# Side-chain replacements in a minibinder against a Paraburkholderia plasmid stabilization protein

The target is a plasmid stabilization protein from Paraburkholderia.

Target sequence: MTHRVVILESAEDDIREIRRYVVSQFGQNTWSQTWSTLKQTIRRLADFPDSGGRVDELRELNMIQFRQVISGANRVVYQVADDMVYVHVVCDSRMDLTALLHRRLLRSI

Starting binder sequence: DYKKREGESKEEWRKRRHEIKKEMKKRYYELKRKIKEFGDSKEGREAQKQLNELLKNFLFLEANPN

Co-folded model of the target and the binder:
């Protein structure tokens, strides 16, 4: 019924990048609002794990197990497995996810 | 495969996971070269399919941290 939500290390890195950008461009108060919205969105996944929509970019890559929810200007890309929700990506909702995955692979070594 | 094995220590898994990532990066570059070389051919499309599978496996590896 209620799922356990895990924010993967790579998604935590995403959140830190968003924080750096938002603080630099818009200030700490805007970041506080952004973070509050992200937390609320992610927390709701524990009770509503199937609420997210399809991720068309990832389906084209045959990655059909991923879902996404919108959180303000951002999106949260996640996977449901058993009683767990794994948050894989947090990014601007307009960002090219395929390009992001290529960049992550090249960085993770 | 992309998970810590029975009897494997945390340190042993960390090292093996790191090696898996290094091999994925090597394979990524090999596949990118093939895609550039062969373009929209049978060989190029096959290389693209393998690259997609590699990215999928990378995401699964990330779900199993040290």
């Amino acid at each position: 019924m209620t799922h356990r939500v895990v924010i993967l290390e790579s998604a935590e890195d995403d959140i830190r990048e968003i924080r750096r950008y938002v603080v630099s461009q818009f200030g700490q108060n805007t970041w506080s609002q952004t973070w509050s919205t992200l937390k609320q969105t992610i927390r709701r996944l524990a009770d509503f794990p199937d609420s997210g929509g399809r991720v068309d970019e990832l389906r084209e890559l045959n990655m059909i197990q991923f879902r996404q929810v919108i959180s303000g200007a951002n999106r949260v890309v996640y996977q449901v497995a058993d009683d767990m929700v794994y948050v894989h990506v947090v990014c601007d909702s307009r960002m090219d996810l395929t390009a992001l995955l290529h960049r992550r692979l090249l960085r993770s070594i | 495969d992309y998970k810590k094995r029975e009897g494997e220590s945390k340190e042993e898994w960390r090292k093996r996971r790191h090696e898996i990532k290094k091999e994925m990066k090597k394979r990524y570059y090999e596949l990118k070269r093939k895609i550039k070389e062969f373009g929209d051919s049978k060989e190029g499309r096959e290389a693209q399919k393998q690259l997609n599978e590699l990215l999928k496996n990378f995401l699964f590896l990330e779900a199993n941290p040290n």

Every structure and binding outcome described here is a computer prediction rather than a measurement.

## Along the two binder helices

The first mutant changes E to W at position 62, in the binder's second helix, and this appears detrimental to predicted binding. In the starting design, E62 forms a salt bridge with target R104. Tryptophan is bulky and has no charge to offer that arginine, which may be why the mutant cannot be placed reliably on the target. The starting design remains the incumbent, the best design so far.

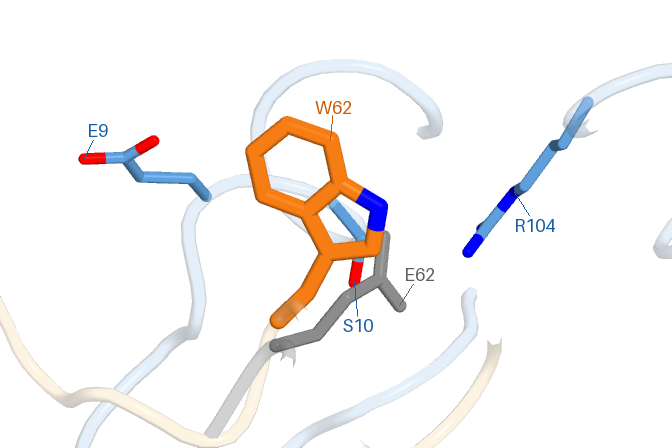
E to W at binder position 62 near target E9, S10 and R104, with the old side chain gray, the new one orange and target residues blue. Only one of the repeated predictions is pictured each time, with dashes for its possible hydrogen bonds; a bond that most other predictions lack is treated as absent in the text.

The next mutant combines H to R at position 18 with N to P at position 52. I'd call the pair a predicted loser for binding the target. Binder H18, in the first helix, only grazes target I109, while N52, in the second, rests against target L61. The mutant has no dependable placement. Proline tends to disrupt helices and is a natural suspect, but neither replacement is tested alone.

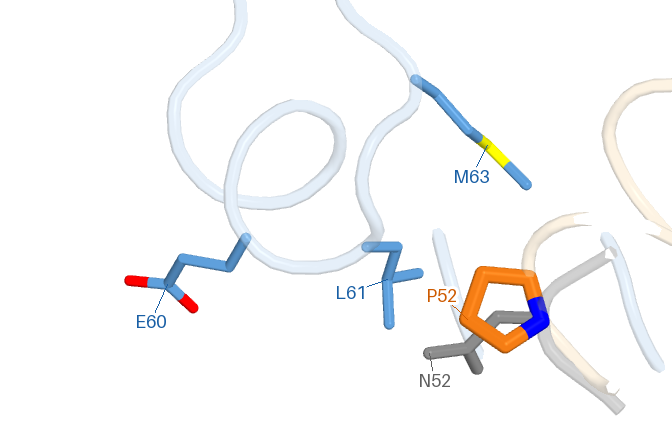
N to P at binder position 52, with target E60, L61 and M63.

With K to W at position 25, in the first helix, the modelled complex seems more loosely bound. The lysine lies along target L106 and I109 and hydrogen bonds to the backbone of L106. With tryptophan, the binding arrangement is uncertain. A rigid ring probably cannot match a flexible chain that offers both a nonpolar flank and a polar tip.

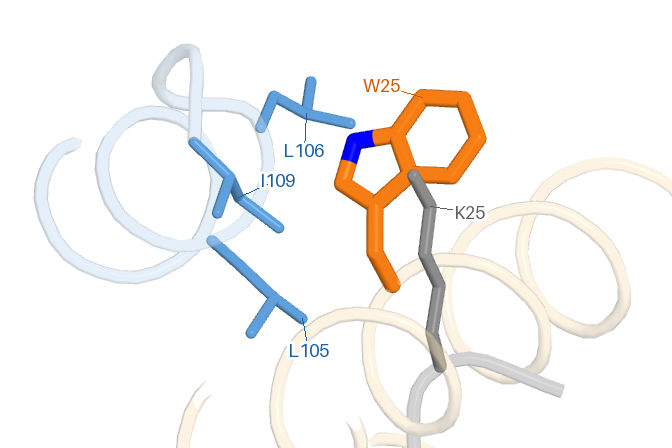
K to W at binder position 25, with target L105, L106 and I109.

## The second helix, facing the target's strands and helices

Replacing A with R at position 63 appears highly beneficial to predicted binding. The alanine only brushes target L8 and H88. Arginine reaches the target's strands, lying against Y86 and H88 and hydrogen bonding to Q79. These gains seem to outweigh the loss of the salt bridge between binder E62 and target R104. This mutant becomes the incumbent.

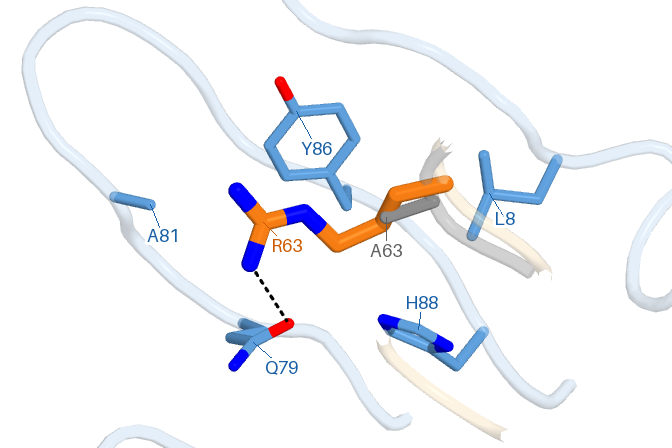
A to R at binder position 63, with target L8, Q79, A81, Y86 and H88.

I'd call E to S at position 62 a heavy loser for predicted binding. In the new incumbent, E62 hydrogen bonds to target S10. Serine is also polar, but it is uncharged and probably too short to span the gap, and the mutant finds no convincing position on the target.

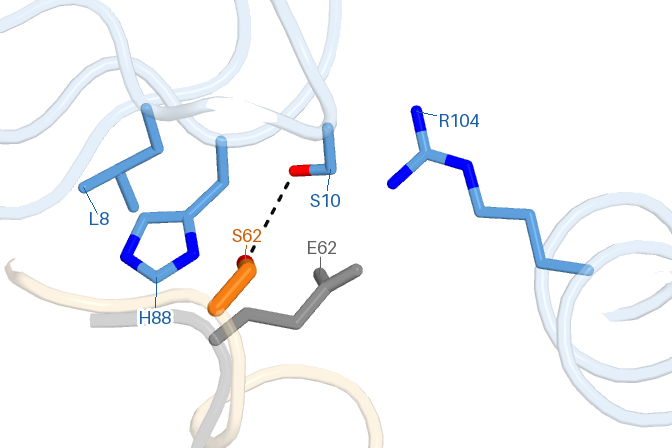
E to S at binder position 62, with target L8, S10, H88 and R104.

With L to T at position 51, the computed complex seems far more loosely bound. This second-helix leucine sits against target H102. Threonine is shorter, more polar and less suited to a helix, so it may weaken both the contact and its support, though the mutant's structure is too uncertain to show this.

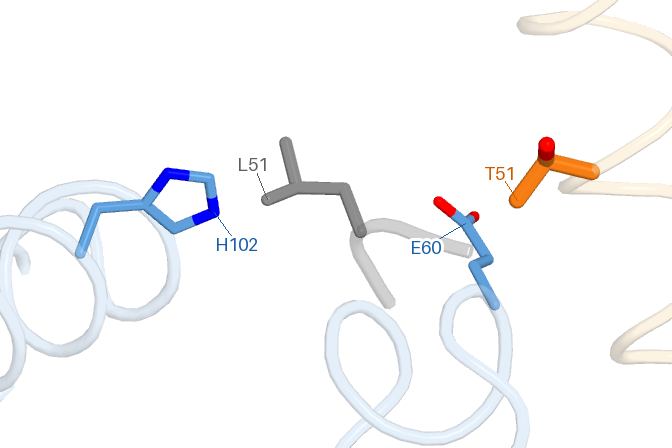
L to T at binder position 51, overlaid on the incumbent's pose, with target E60 and H102.

E to W at position 62, now made alongside binder R63, appears strongly detrimental to predicted binding. The glutamate that bonds to target S10 is gone, and again no reliable arrangement emerges. The added contacts of R63 apparently do not make a large aromatic neighbour acceptable.

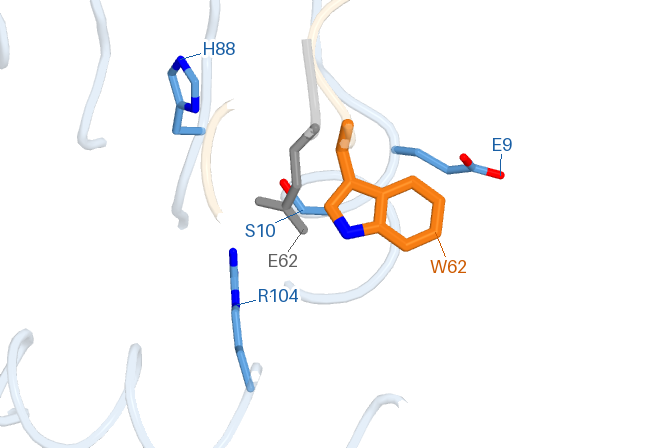
E to W at binder position 62, with target E9, S10, H88 and R104.

Next comes E to D at position 62, which I'd call a predicted loser by a wide margin. Aspartate keeps the hydrogen bond to target S10 and even forms a salt bridge with target R104, so the contacts do not explain the result. Its shorter chain may impose a less comfortable geometry; keeping the charge is evidently not enough.

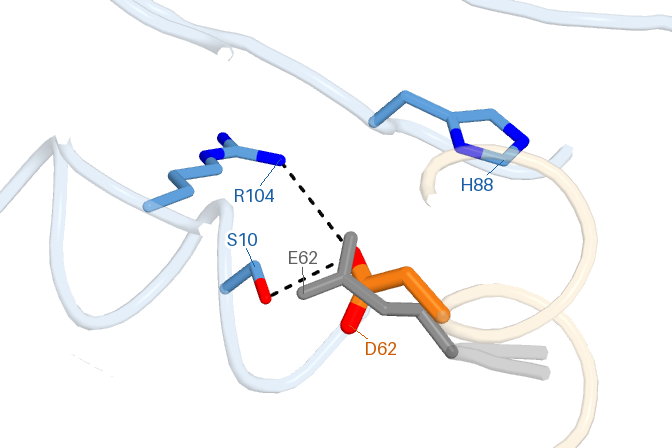
E to D at binder position 62, with target S10, H88 and R104.

## The binder's outer surface

With M to W at position 24 and E to Y at position 53, the modelled complex seems much more loosely bound. Binder M24, in the first helix, only skims target I109, and E53, in the second, has no lasting contact. The mutant cannot be positioned with confidence. The added aromatic rings might disturb the binder's own fold, but the contacts single out neither replacement.

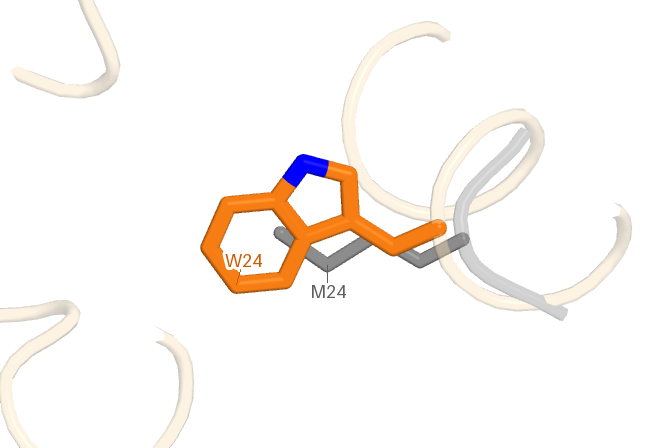
M to W at binder position 24, overlaid on the incumbent's pose, with no target residue close enough to draw.

The combination of K to R at position 49 and F to D at position 60 appears beneficial to predicted binding. Neither second-helix position holds a steady target contact in the incumbent or the mutant, although F60 touches target Q65 in the starting design. Elsewhere, binder E62 regains its salt bridge with target R104, and binder R63 settles against target Q79. The effect seems indirect and cannot be assigned to either replacement alone. Both pass into the new incumbent.

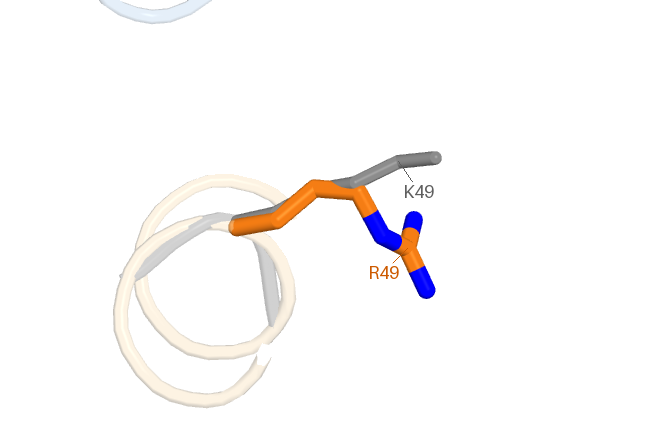
K to R at binder position 49, with no target residue close enough to draw.

## The polar contacts at positions 62 and 63

Another mutant pairs K to V at position 22 with E to Y at position 62. I'd call it a major loser for predicted binding. In the first helix, K22 leans on target I109, which valine scarcely reaches. Y62 touches target S10 but lacks the glutamate's hydrogen bond to it and the salt bridge to target R104. Binder R63 also loses its hydrogen bond to target Q79, suggesting that the neighbouring polar contacts depend on one another.

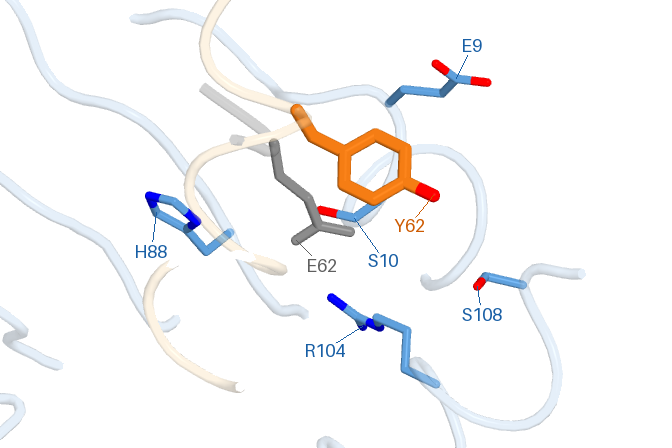
E to Y at binder position 62, with target E9, S10, H88, R104 and S108.

With N to D at position 52 and R to Q at position 63, the predicted complex seems more loosely bound. D52 still rests on target L61. Q63 stays against target Y86 and H88 and hydrogen bonds to H88, but no longer reaches target Q79. Binder L55 gains contact with target M63, while binder Y28 loses its hydrogen bond to target H102. The lost bonds may explain the decline, though the two replacements cannot be separated.

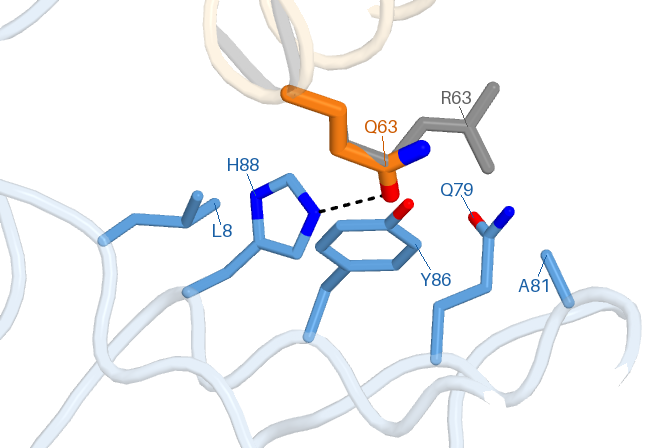
R to Q at binder position 63, with target L8, Q79, A81, Y86 and H88.

## The target's C-terminal helix and nearby loops

Y to M at position 28, in the first helix, appears detrimental to predicted binding. The tyrosine covers target H102, L105 and L106 and hydrogen bonds to H102. Methionine touches the same residues without that bond, and binder L51 loses contact with H102 as well. Nonpolar contact alone seems an incomplete substitute.

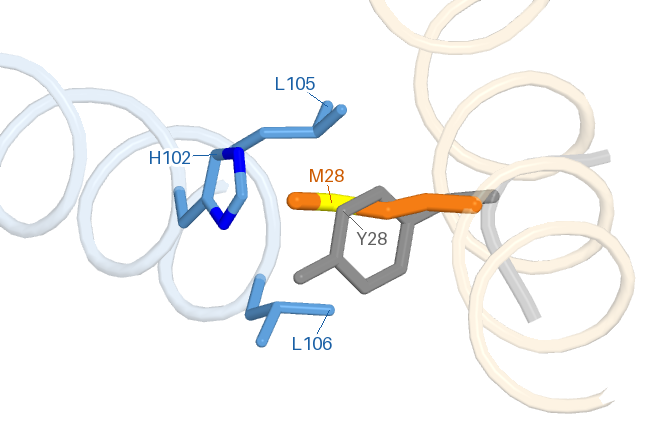
Y to M at binder position 28, with target H102, L105 and L106.

I'd call K to M at position 56, in the second helix, a severe loser for predicted binding. The lysine lies against target M63, and methionine extends that contact to target L58 and F66. However, binder L51 parts from target H102, and binder E62 loses its bonds to target S10 and R104. A snugger local fit may pull the helix away from more valuable partners.

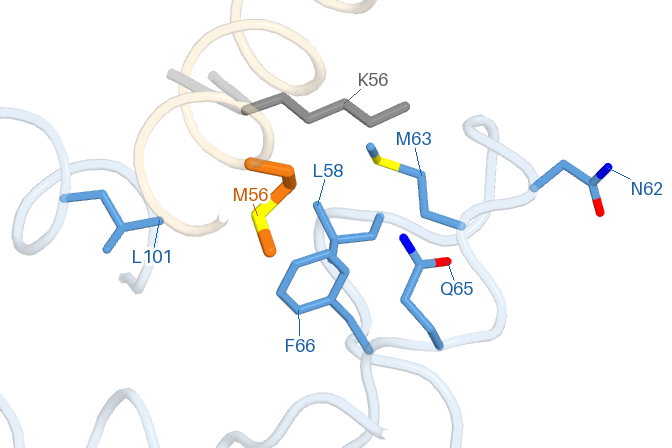
K to M at binder position 56, with target residues including L58, M63 and F66.

With Y to I at position 28, the modelled complex seems far more loosely bound. Isoleucine keeps contact with target L105 and L106 but loses target H102 entirely, and binder L51 loses it too. Methionine, which still reaches H102, costs less, suggesting that both touching this histidine and hydrogen bonding to it matter.

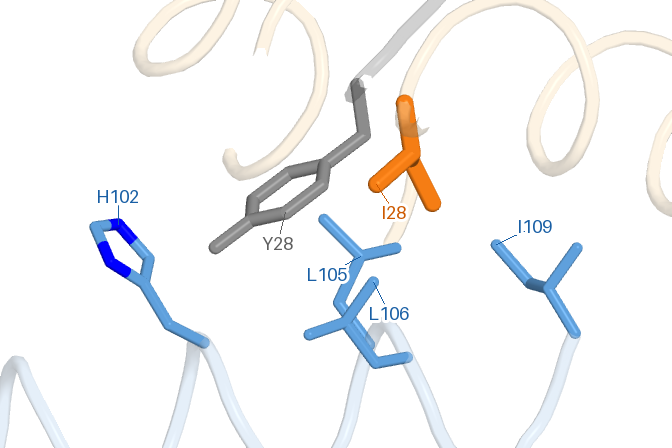
Y to I at binder position 28, with target H102, L105, L106 and I109.

K to V at position 22, this time alone, appears beneficial to predicted binding. Valine makes only glancing contact with target I109, less than lysine does, so the contacts do not account for the gain. The result does point to tyrosine at position 62 as the liability in the earlier paired mutant. V22 joins the incumbent.

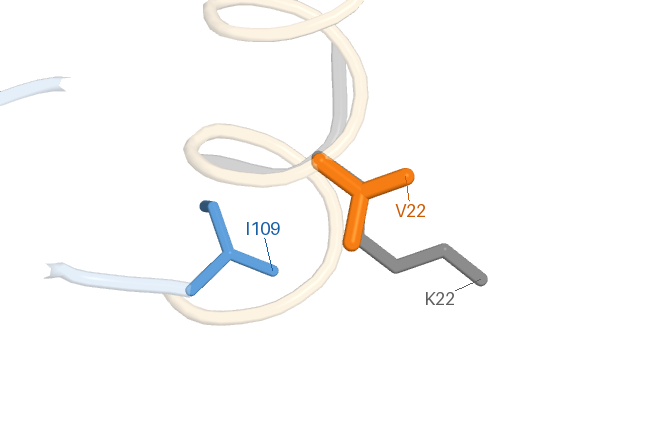
K to V at binder position 22, with target I109.

## The interface as a whole

The best design in the series carries K to V at position 22, K to R at position 49, F to D at position 60 and A to R at position 63. It ranks far above the starting design in predicted binding, and its interface is modelled with confidence.

Final binder sequence: DYKKREGESKEEWRKRRHEIKVEMKKRYYELKRKIKEFGDSKEGREAQRQLNELLKNFLDLERNPN

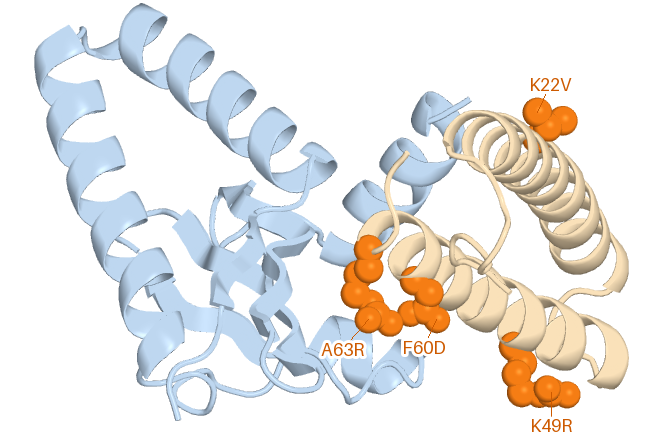
The whole final complex, with the target pale blue, the binder pale orange and the side chains that differ from the start as orange spheres.

The predictions favor a binder that covers the target's C-terminal helix with nonpolar surface and well-placed hydrogen bonds. That means lysine at position 25 for the backbone of target L106, and tyrosine at 28 and leucine at 51 for target H102. Binder Y29, L54, L55, F58 and L59 add to this surface, though none is varied here.

Toward the end of the second helix, the predictions favor long, charged side chains: glutamate at 62 for target S10 and R104, and arginine at 63 for target Q79, Y86 and H88. At the periphery they prefer valine at 22, and arginine at 49 together with aspartate at 60, for less evident reasons.

They disfavor shorter or aromatic side chains at 62, aliphatic ones at 28, tryptophan at 25 and threonine at 51. Proline at 52 and aromatics at 24 and 53 are suspect, but are seen only in paired replacements. Lysine is preferred to methionine at 56, a reminder to avoid adding hydrophobic contact at the expense of the interactions with target S10, H102 and R104.